Side-chain swaps in a nanobody against UPF0125 protein CK498_10215

The target was UPF0125 protein CK498_10215 from Pseudomonadota.

Target sequence: MSDMIEVEVAFALPERQRLVALAVPPGTSARQAVLQAGLAQAFPEQGEAFFREAPLGIFGTPLKRDDQPLSEGDRVEVYRPLQIDPKQARKRRAEQGKARYR

Starting nanobody, numbered sequentially along the chain: QLQLVESGGGLVQPGGSLRLSCEASGFTFSSFNDAWYRQAPGKQRELVAFIANVGFTYYADSVKGRFTISRDNAKNTVYLQMNSLRPEDTAIYYCAKFYNDDEGRVLNYWGKGTPVTVSS

Structure prediction before any mutation:
Amino acid sequence: MSDMIEVEVAFALPERQRLVALAVPPGTSARQAVLQAGLAQAFPEQGEAFFREAPLGIFGTPLKRDDQPLSEGDRVEVYRPLQIDPKQARKRRAEQGKARYR
Amino acid sequence: QLQLVESGGGLVQPGGSLRLSCEASGFTFSSFNDAWYRQAPGKQRELVAFIANVGFTYYADSVKGRFTISRDNAKNTVYLQMNSLRPEDTAIYYCAKFYNDDEGRVLNYWGKGTPVTVSS
Repeated sequence: MSDMIEVEVAFALPERQRLVALAVPPGTSARQAVLQAGLAQAFPEQGEAFFREAPLGIFGTPLKRDDQPLSEGDRVEVYRPLQIDPKQARKRRAEQGKARYR
Repeated sequence: QLQLVESGGGLVQPGGSLRLSCEASGFTFSSFNDAWYRQAPGKQRELVAFIANVGFTYYADSVKGRFTISRDNAKNTVYLQMNSLRPEDTAIYYCAKFYNDDEGRVLNYWGKGTPVTVSS
């Protein structure tokens, strides 16, 4: 009751992933857990702002509210844009050849 | 190797103040989350205050408005300022640090505790 809960935070790129277990106080939100997980340090190429703003989910279900308190055993997932290498991105654009709106 | 040393405890009258310190050595300060726990005689250890490496704080309801956790990263030291102390704050106070290793697993470290007695 007046002790920490354990949660997990996950983030992945195509070549690299990180799953971080955290002990956090009761009432910790999904966003607070993400920021405590040290992902900006582990993935400096994403930048700190990315982890402040990226969409989140729990067990594959997108969250609508970042301030939602976590429960024991929750895993917060940080969603990212599809990471396509530059050659792959050019190929996909060529194959779609059309309705790519800005 | 990580080492945590608490200090600042003692005997104080109700309404008084104490400042606890937890000095750490052997680690990088910005990678840790820090907490103060306390354990009164015959009771279970309870979380009192928490500060995340990114600055978020938490306080137990029983101490909100009276206790303040803070951190000085240059000194590798975490503080608990305890104001308006009450007899029910009497306990051994422990600092704890929470660290994630390269695999993302939680490790925790504890000090040996510093006693606080609030009594007339």

No experiment stands behind the structures or binding outcomes described here; all are computed predictions.

The first trial was Phe56→Ser, in the binder's second complementarity-determining region (CDR2). The phenylalanine ring had rested against Gln32 and Leu35 on a target helix. In silico, the variant's affinity declined steeply relative to the running best, at this point the starting design. No reliable bound arrangement emerged, so the serine's contacts could not be assigned. A small polar side chain was presumably unable to cover the helix surface as the broad, nonpolar ring had.

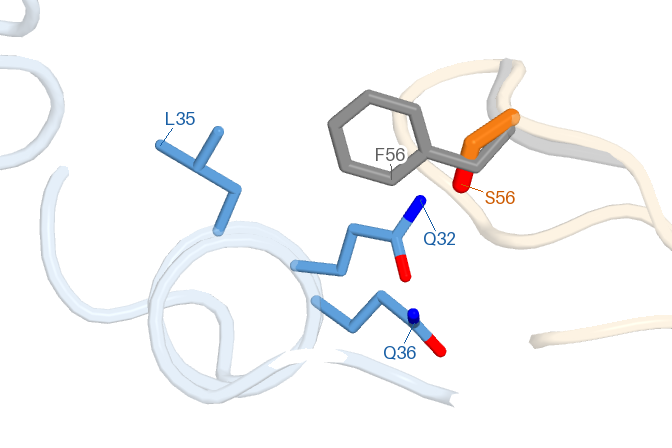
Phe56→Ser laid onto the earlier pose, with the old side chain gray, the new one orange, and target Gln32, Leu35 and Gln36 blue. The close-ups each come from a single predicted structure, whose polar contacts are dashed; the text follows the consensus of the predictions, so the two can differ.

Trial 2, Phe56→Lys, replaced the same ring beside target Gln32 and Leu35 with a longer side chain. By prediction, this variant bound much less strongly than the running best, and its position on the target was uncertain. Lysine has a hydrocarbon stem, but its flexibility and charged tip probably made it a poor substitute for a flat ring against leucine.

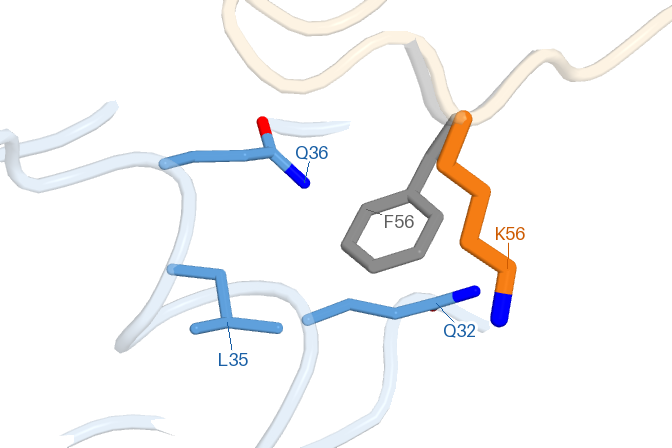
Phe56→Lys laid onto the earlier pose, beside target Gln32, Leu35 and Gln36.

Trial 3 moved to CDR3 with Asp102→Ser, where the aspartate had only grazed target Arg18. On the computed evidence, the swap was a large loss for binding. The model yielded no dependable complex. Lost attraction between opposite charges was one possible cause, although so faint a contact offered little support for that explanation.

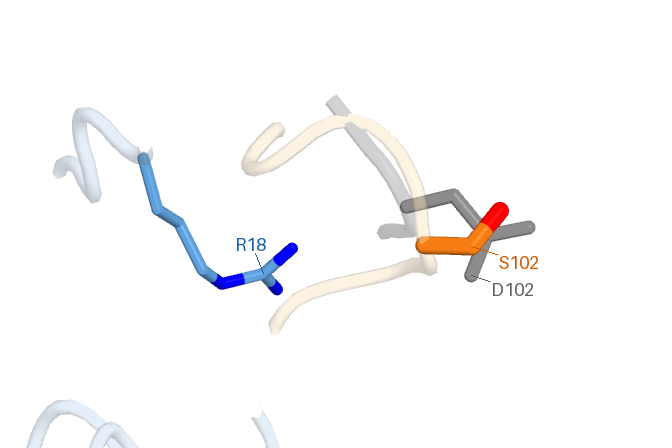
Asp102→Ser superimposed on the earlier pose, with target Arg18.

In trial 4, Tyr58→Met changed a CDR2 residue that had lain against Pro25 in a target loop. For binding to the target, the swap was predicted to be highly detrimental. Where the methionine would sit remained unclear. Aromatic rings stack favorably on proline, and a flexible methionine, though hydrophobic, probably could not reproduce that fit.

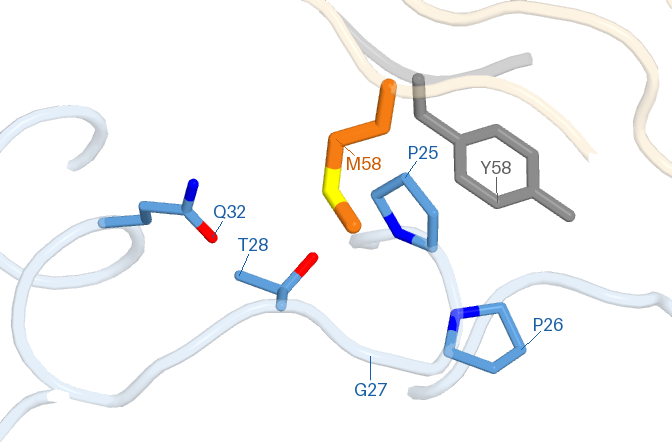
Tyr58→Met, with target Pro25, Pro26, Gly27, Thr28 and Gln32.

Trial 5, Phe56→Thr, returned to the ring that covered target Gln32 and Leu35. The modelled variant engaged the target far less strongly than the running best did, and it could not be placed with confidence. With serine, lysine and threonine all faring badly, the likeliest reading was that this patch of helix favored a large nonpolar partner.

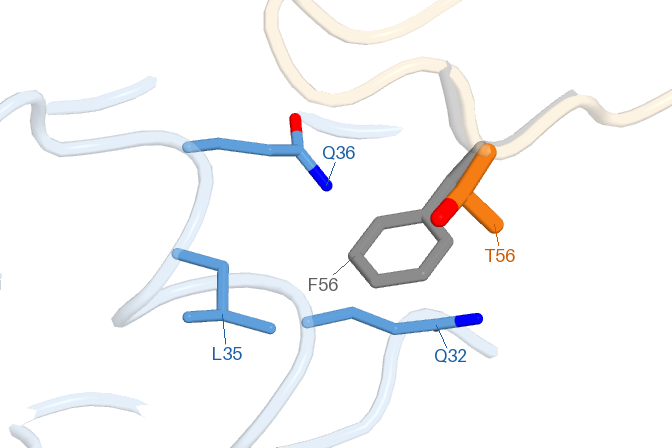
Phe56→Thr laid onto the earlier pose, beside target Gln32, Leu35 and Gln36.

Trial 6 introduced Ser30→Tyr in CDR1, at a position with no lasting target contact. Computed affinity declined relative to the running best. There was no trustworthy bound structure to inspect, and the original contacts did not explain the decline. The bulky ring may have disturbed the binder's own loop.

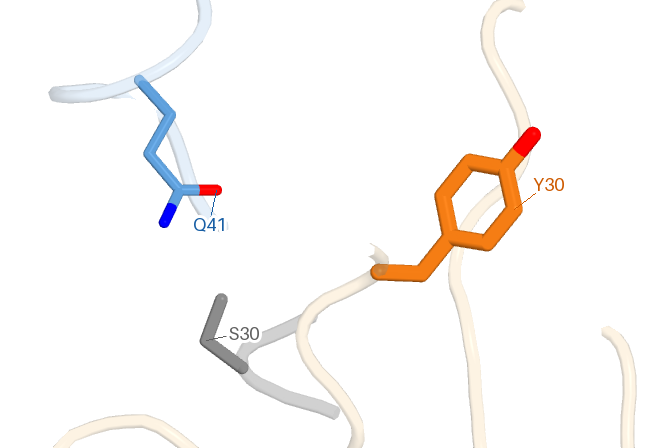
Ser30→Tyr superimposed on the earlier pose, with target Gln41.

Trial 7 was Asn53→Leu. This CDR2 asparagine made no consistent contact, although its neighbors Ala52 and Val54 touched target Gln36 and Leu35, respectively. The variant was expected to bind far less strongly, and its binding geometry was unresolved. Asparagine often supports tight turns, so leucine might have altered the loop that presented those neighbors to the helix.

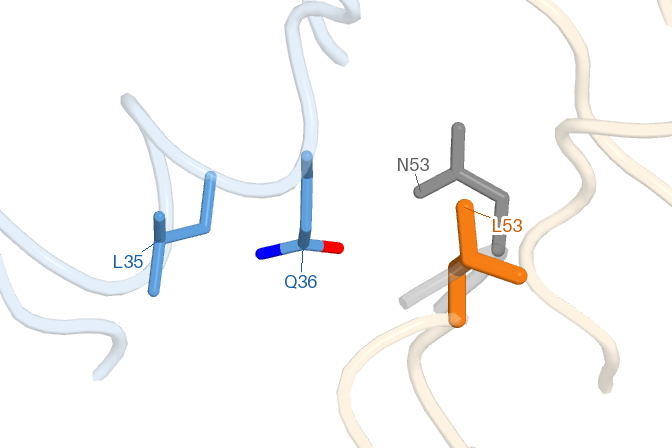
Asn53→Leu, with target Leu35 and Gln36.

In trial 8, Asp102→Val put a branched nonpolar group in place of the aspartate that brushed target Arg18. As modelled, the swap made little difference to binding, and it was not kept. Valine had no steady partner on the target. Elsewhere, binder Leu47 gained packing against target Asp3 and lost its backbone hydrogen bond with target Ser2. The negative charge thus appeared dispensable, and its removal alone could not explain the serine result.

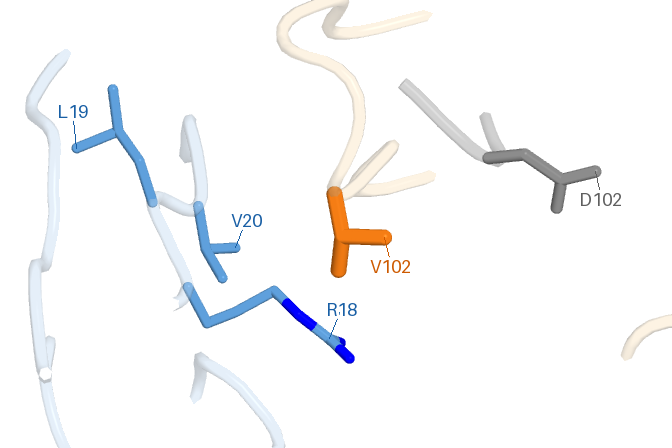
Asp102→Val, with the old binder laid onto the new pose beside target Arg18, Leu19 and Val20.

Trial 9, Asp102→Thr, again replaced the aspartate at the fringe of target Arg18. The prediction marked this swap as detrimental to binding and left the complex poorly defined. Threonine resembles valine in shape but shares a hydroxyl group with serine. Both hydroxyl-bearing replacements had lost ground, for reasons the contacts did not reveal.

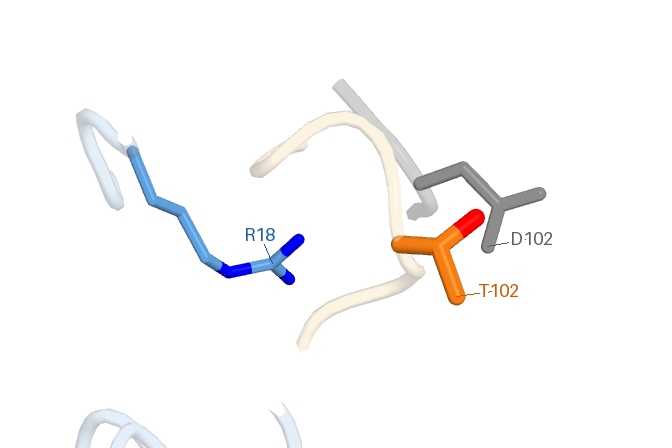
Asp102→Thr, with target Arg18.

Trial 10 made Ser30→Pro, at the CDR1 serine that lacked a regular target partner. In the calculation, the variant engaged the target less strongly than the running best did. Its contacts could not be established. Since tyrosine adds bulk and proline restricts the backbone, both may have upset a loop shape that accommodated serine.

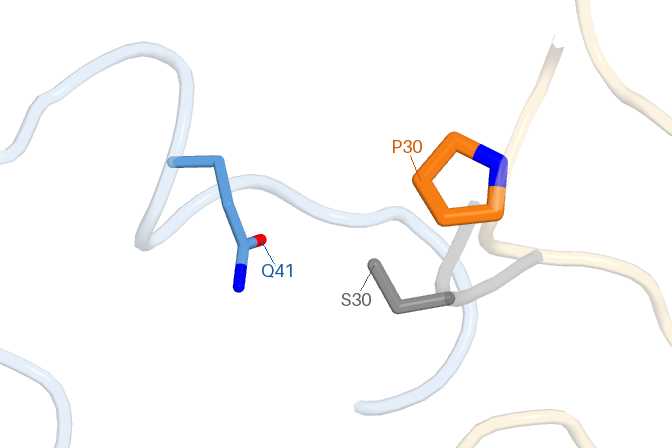
Ser30→Pro, with target Gln41.

In trial 11, Ala52→Gln enlarged a CDR2 side chain whose methyl group had sat against target Gln36. Predicted affinity fell far below that of the running best, and no convincing bound orientation was found. Alanine probably allowed a close approach to the helix, leaving too little room for glutamine.

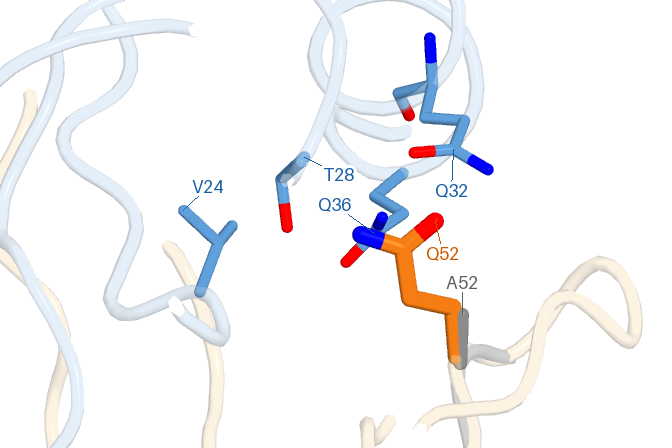
Ala52→Gln laid onto the earlier pose, with target Val24, Thr28, Gln32 and Gln36.

Trial 12, Tyr99→Ala, removed a CDR3 ring that had no lasting target contact. The variant was predicted to bind much more strongly, and it became the running best. Alanine made no steady contact either, although framework Leu47 gained packing against target Asp3. That small addition hardly explained so large a change. Removing the ring may have helped the flanking binder residues, Phe98 and Asn100, settle against the target strand carrying Ala21 and Ala23.

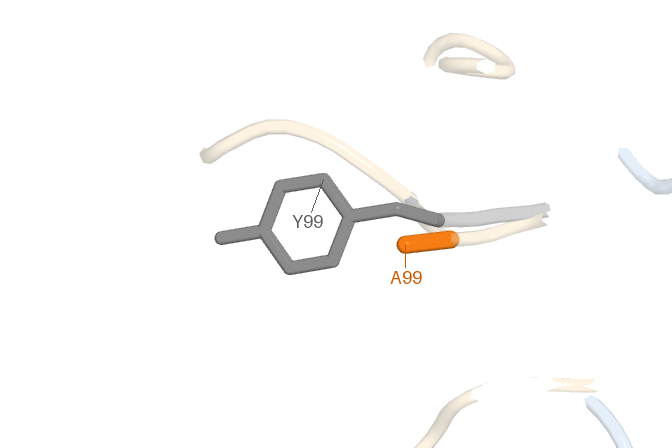
Tyr99→Ala, with no target residue near enough to be drawn.

Trial 13 repeated Tyr58→Met with Ala99 now in place. In this background, the tyrosine had touched both Pro25 and Pro26 of the target. Judged by the model, the swap was again a large loss for binding, with no secure placement of the variant. The same outcome in two backgrounds strengthened the inference that this proline-containing loop favored an aromatic face.

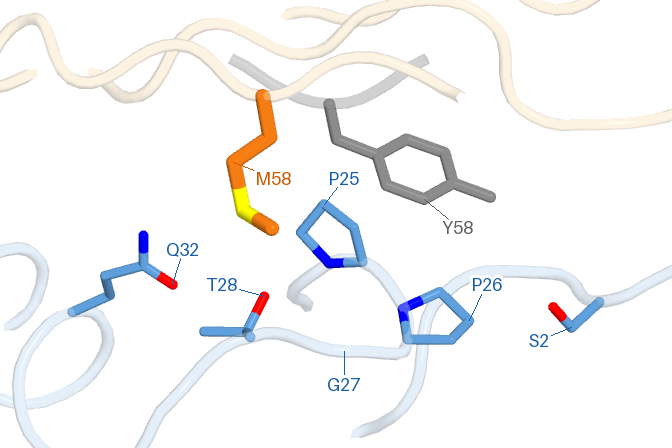
Tyr58→Met, with target Ser2, Pro25, Pro26, Gly27, Thr28 and Gln32.

In trial 14, Val106→Leu lengthened a CDR3 side chain that had rested on target Ala21 and Leu22. For binding to the target, the swap was computed to be beneficial, and it joined Ala99 in the running best. Leucine touched the same two residues, while the hydrogen bond from binder Tyr37 to target Asp3 disappeared. The longer hydrophobic side chain probably fitted the strand surface more snugly, and that hydrogen bond was apparently not essential.

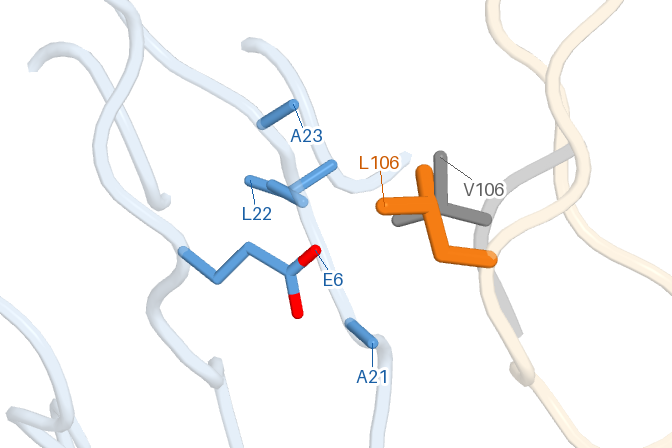
Val106→Leu, with target Glu6, Ala21, Leu22 and Ala23.

Trial 15 was Asn33→Asp, at a CDR1 residue in marginal contact with target Gln36. The variant was predicted to engage the target far less strongly than the running best did, and its interface could not be reliably described. The two side chains are almost the same size, so the cost may have come from placing a charge in a partly buried site or from losing a hydrogen-bond donor.

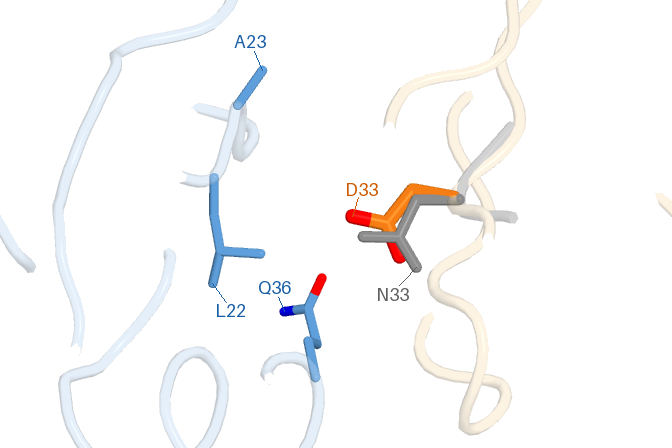
Asn33→Asp superimposed on the earlier pose, with target Leu22, Ala23 and Gln36.

Trial 16, Phe50→Asp, replaced a CDR2 ring that had nestled against target Met4 and Pro25. In silico, affinity dropped sharply relative to the running best. No well-defined complex resulted. Aspartate presumably gave up the hydrophobic packing and also brought a charge, which is costly to strip of water, up against two nonpolar side chains.

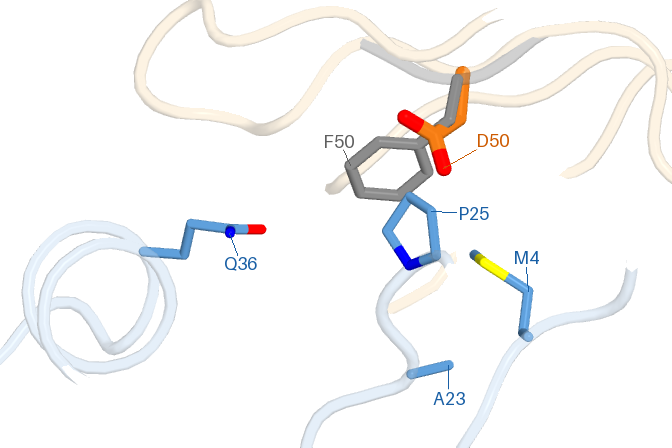
Phe50→Asp laid onto the earlier pose, with target Met4, Ala23, Pro25 and Gln36.

Trial 17 tested Asp102→Gln. In the running best, the aspartate formed a hydrogen bond to target Arg18 through its backbone. The variant was expected to bind about as strongly, and the swap was not carried forward. Glutamine kept that bond, and binder Gln44 gained a contact with target Met1. A bond made by the main chain can survive a change of side chain, which plausibly explained this result, though not the earlier losses with serine and threonine.

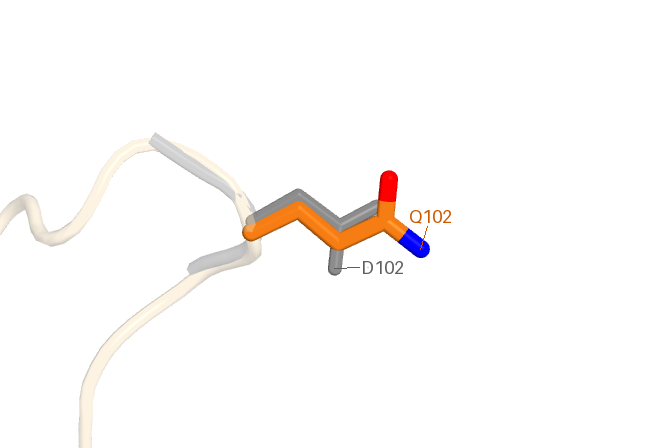
Asp102→Gln, with no target residue near enough to be drawn.

The best design overall was the Tyr99→Ala/Val106→Leu variant. Its interface was modelled with confidence, and its predicted binding was far better than that of the starting nanobody.

Final sequence: QLQLVESGGGLVQPGGSLRLSCEASGFTFSSFNDAWYRQAPGKQRELVAFIANVGFTYYADSVKGRFTISRDNAKNTVYLQMNSLRPEDTAIYYCAKFANDDEGRLLNYWGKGTPVTVSS

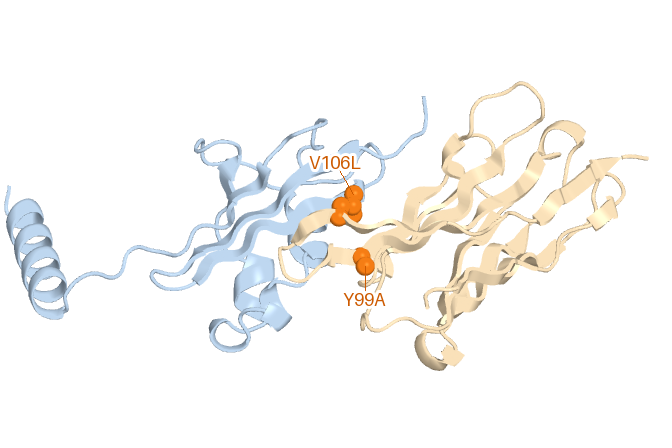
The whole final complex, with the target pale blue, the binder pale orange, and binder Ala99 and Leu106 as orange spheres.

Against this target, the predictions favored a CDR2 rich in aromatic rings, with Phe50 on target Met4 and Pro25, Tyr58 on target Pro25 and Pro26, and Phe56 on target Gln32, Leu35 and Gln36. Beside them, they favored a small residue at binder position 52. In CDR3, they preferred leucine to valine at position 106, against target Ala21 and Leu22, and alanine to tyrosine at position 99, probably for an indirect reason.

The rest of the modelled interface was never varied, so its side-chain preferences remained untested. Binder Leu47 lay along target Asp3, Met4 and Pro25 and shared a backbone hydrogen bond with target Ser2. Binder Val54 met target Leu35, binder Phe98 covered target Met4 and Ala23, and binder Asn100 and Gly104 formed hydrogen bonds to the backbone of target Ala21.

The predictions disfavored trading the CDR2 rings for polar, charged or flexible side chains, enlarging Ala52 to glutamine, or placing a negative charge at binder position 33. Position 102 accepted aspartate, valine or glutamine, but serine and threonine were best avoided. Even without steady target contacts, binder Ser30 and Asn53 were preferred to every replacement tried.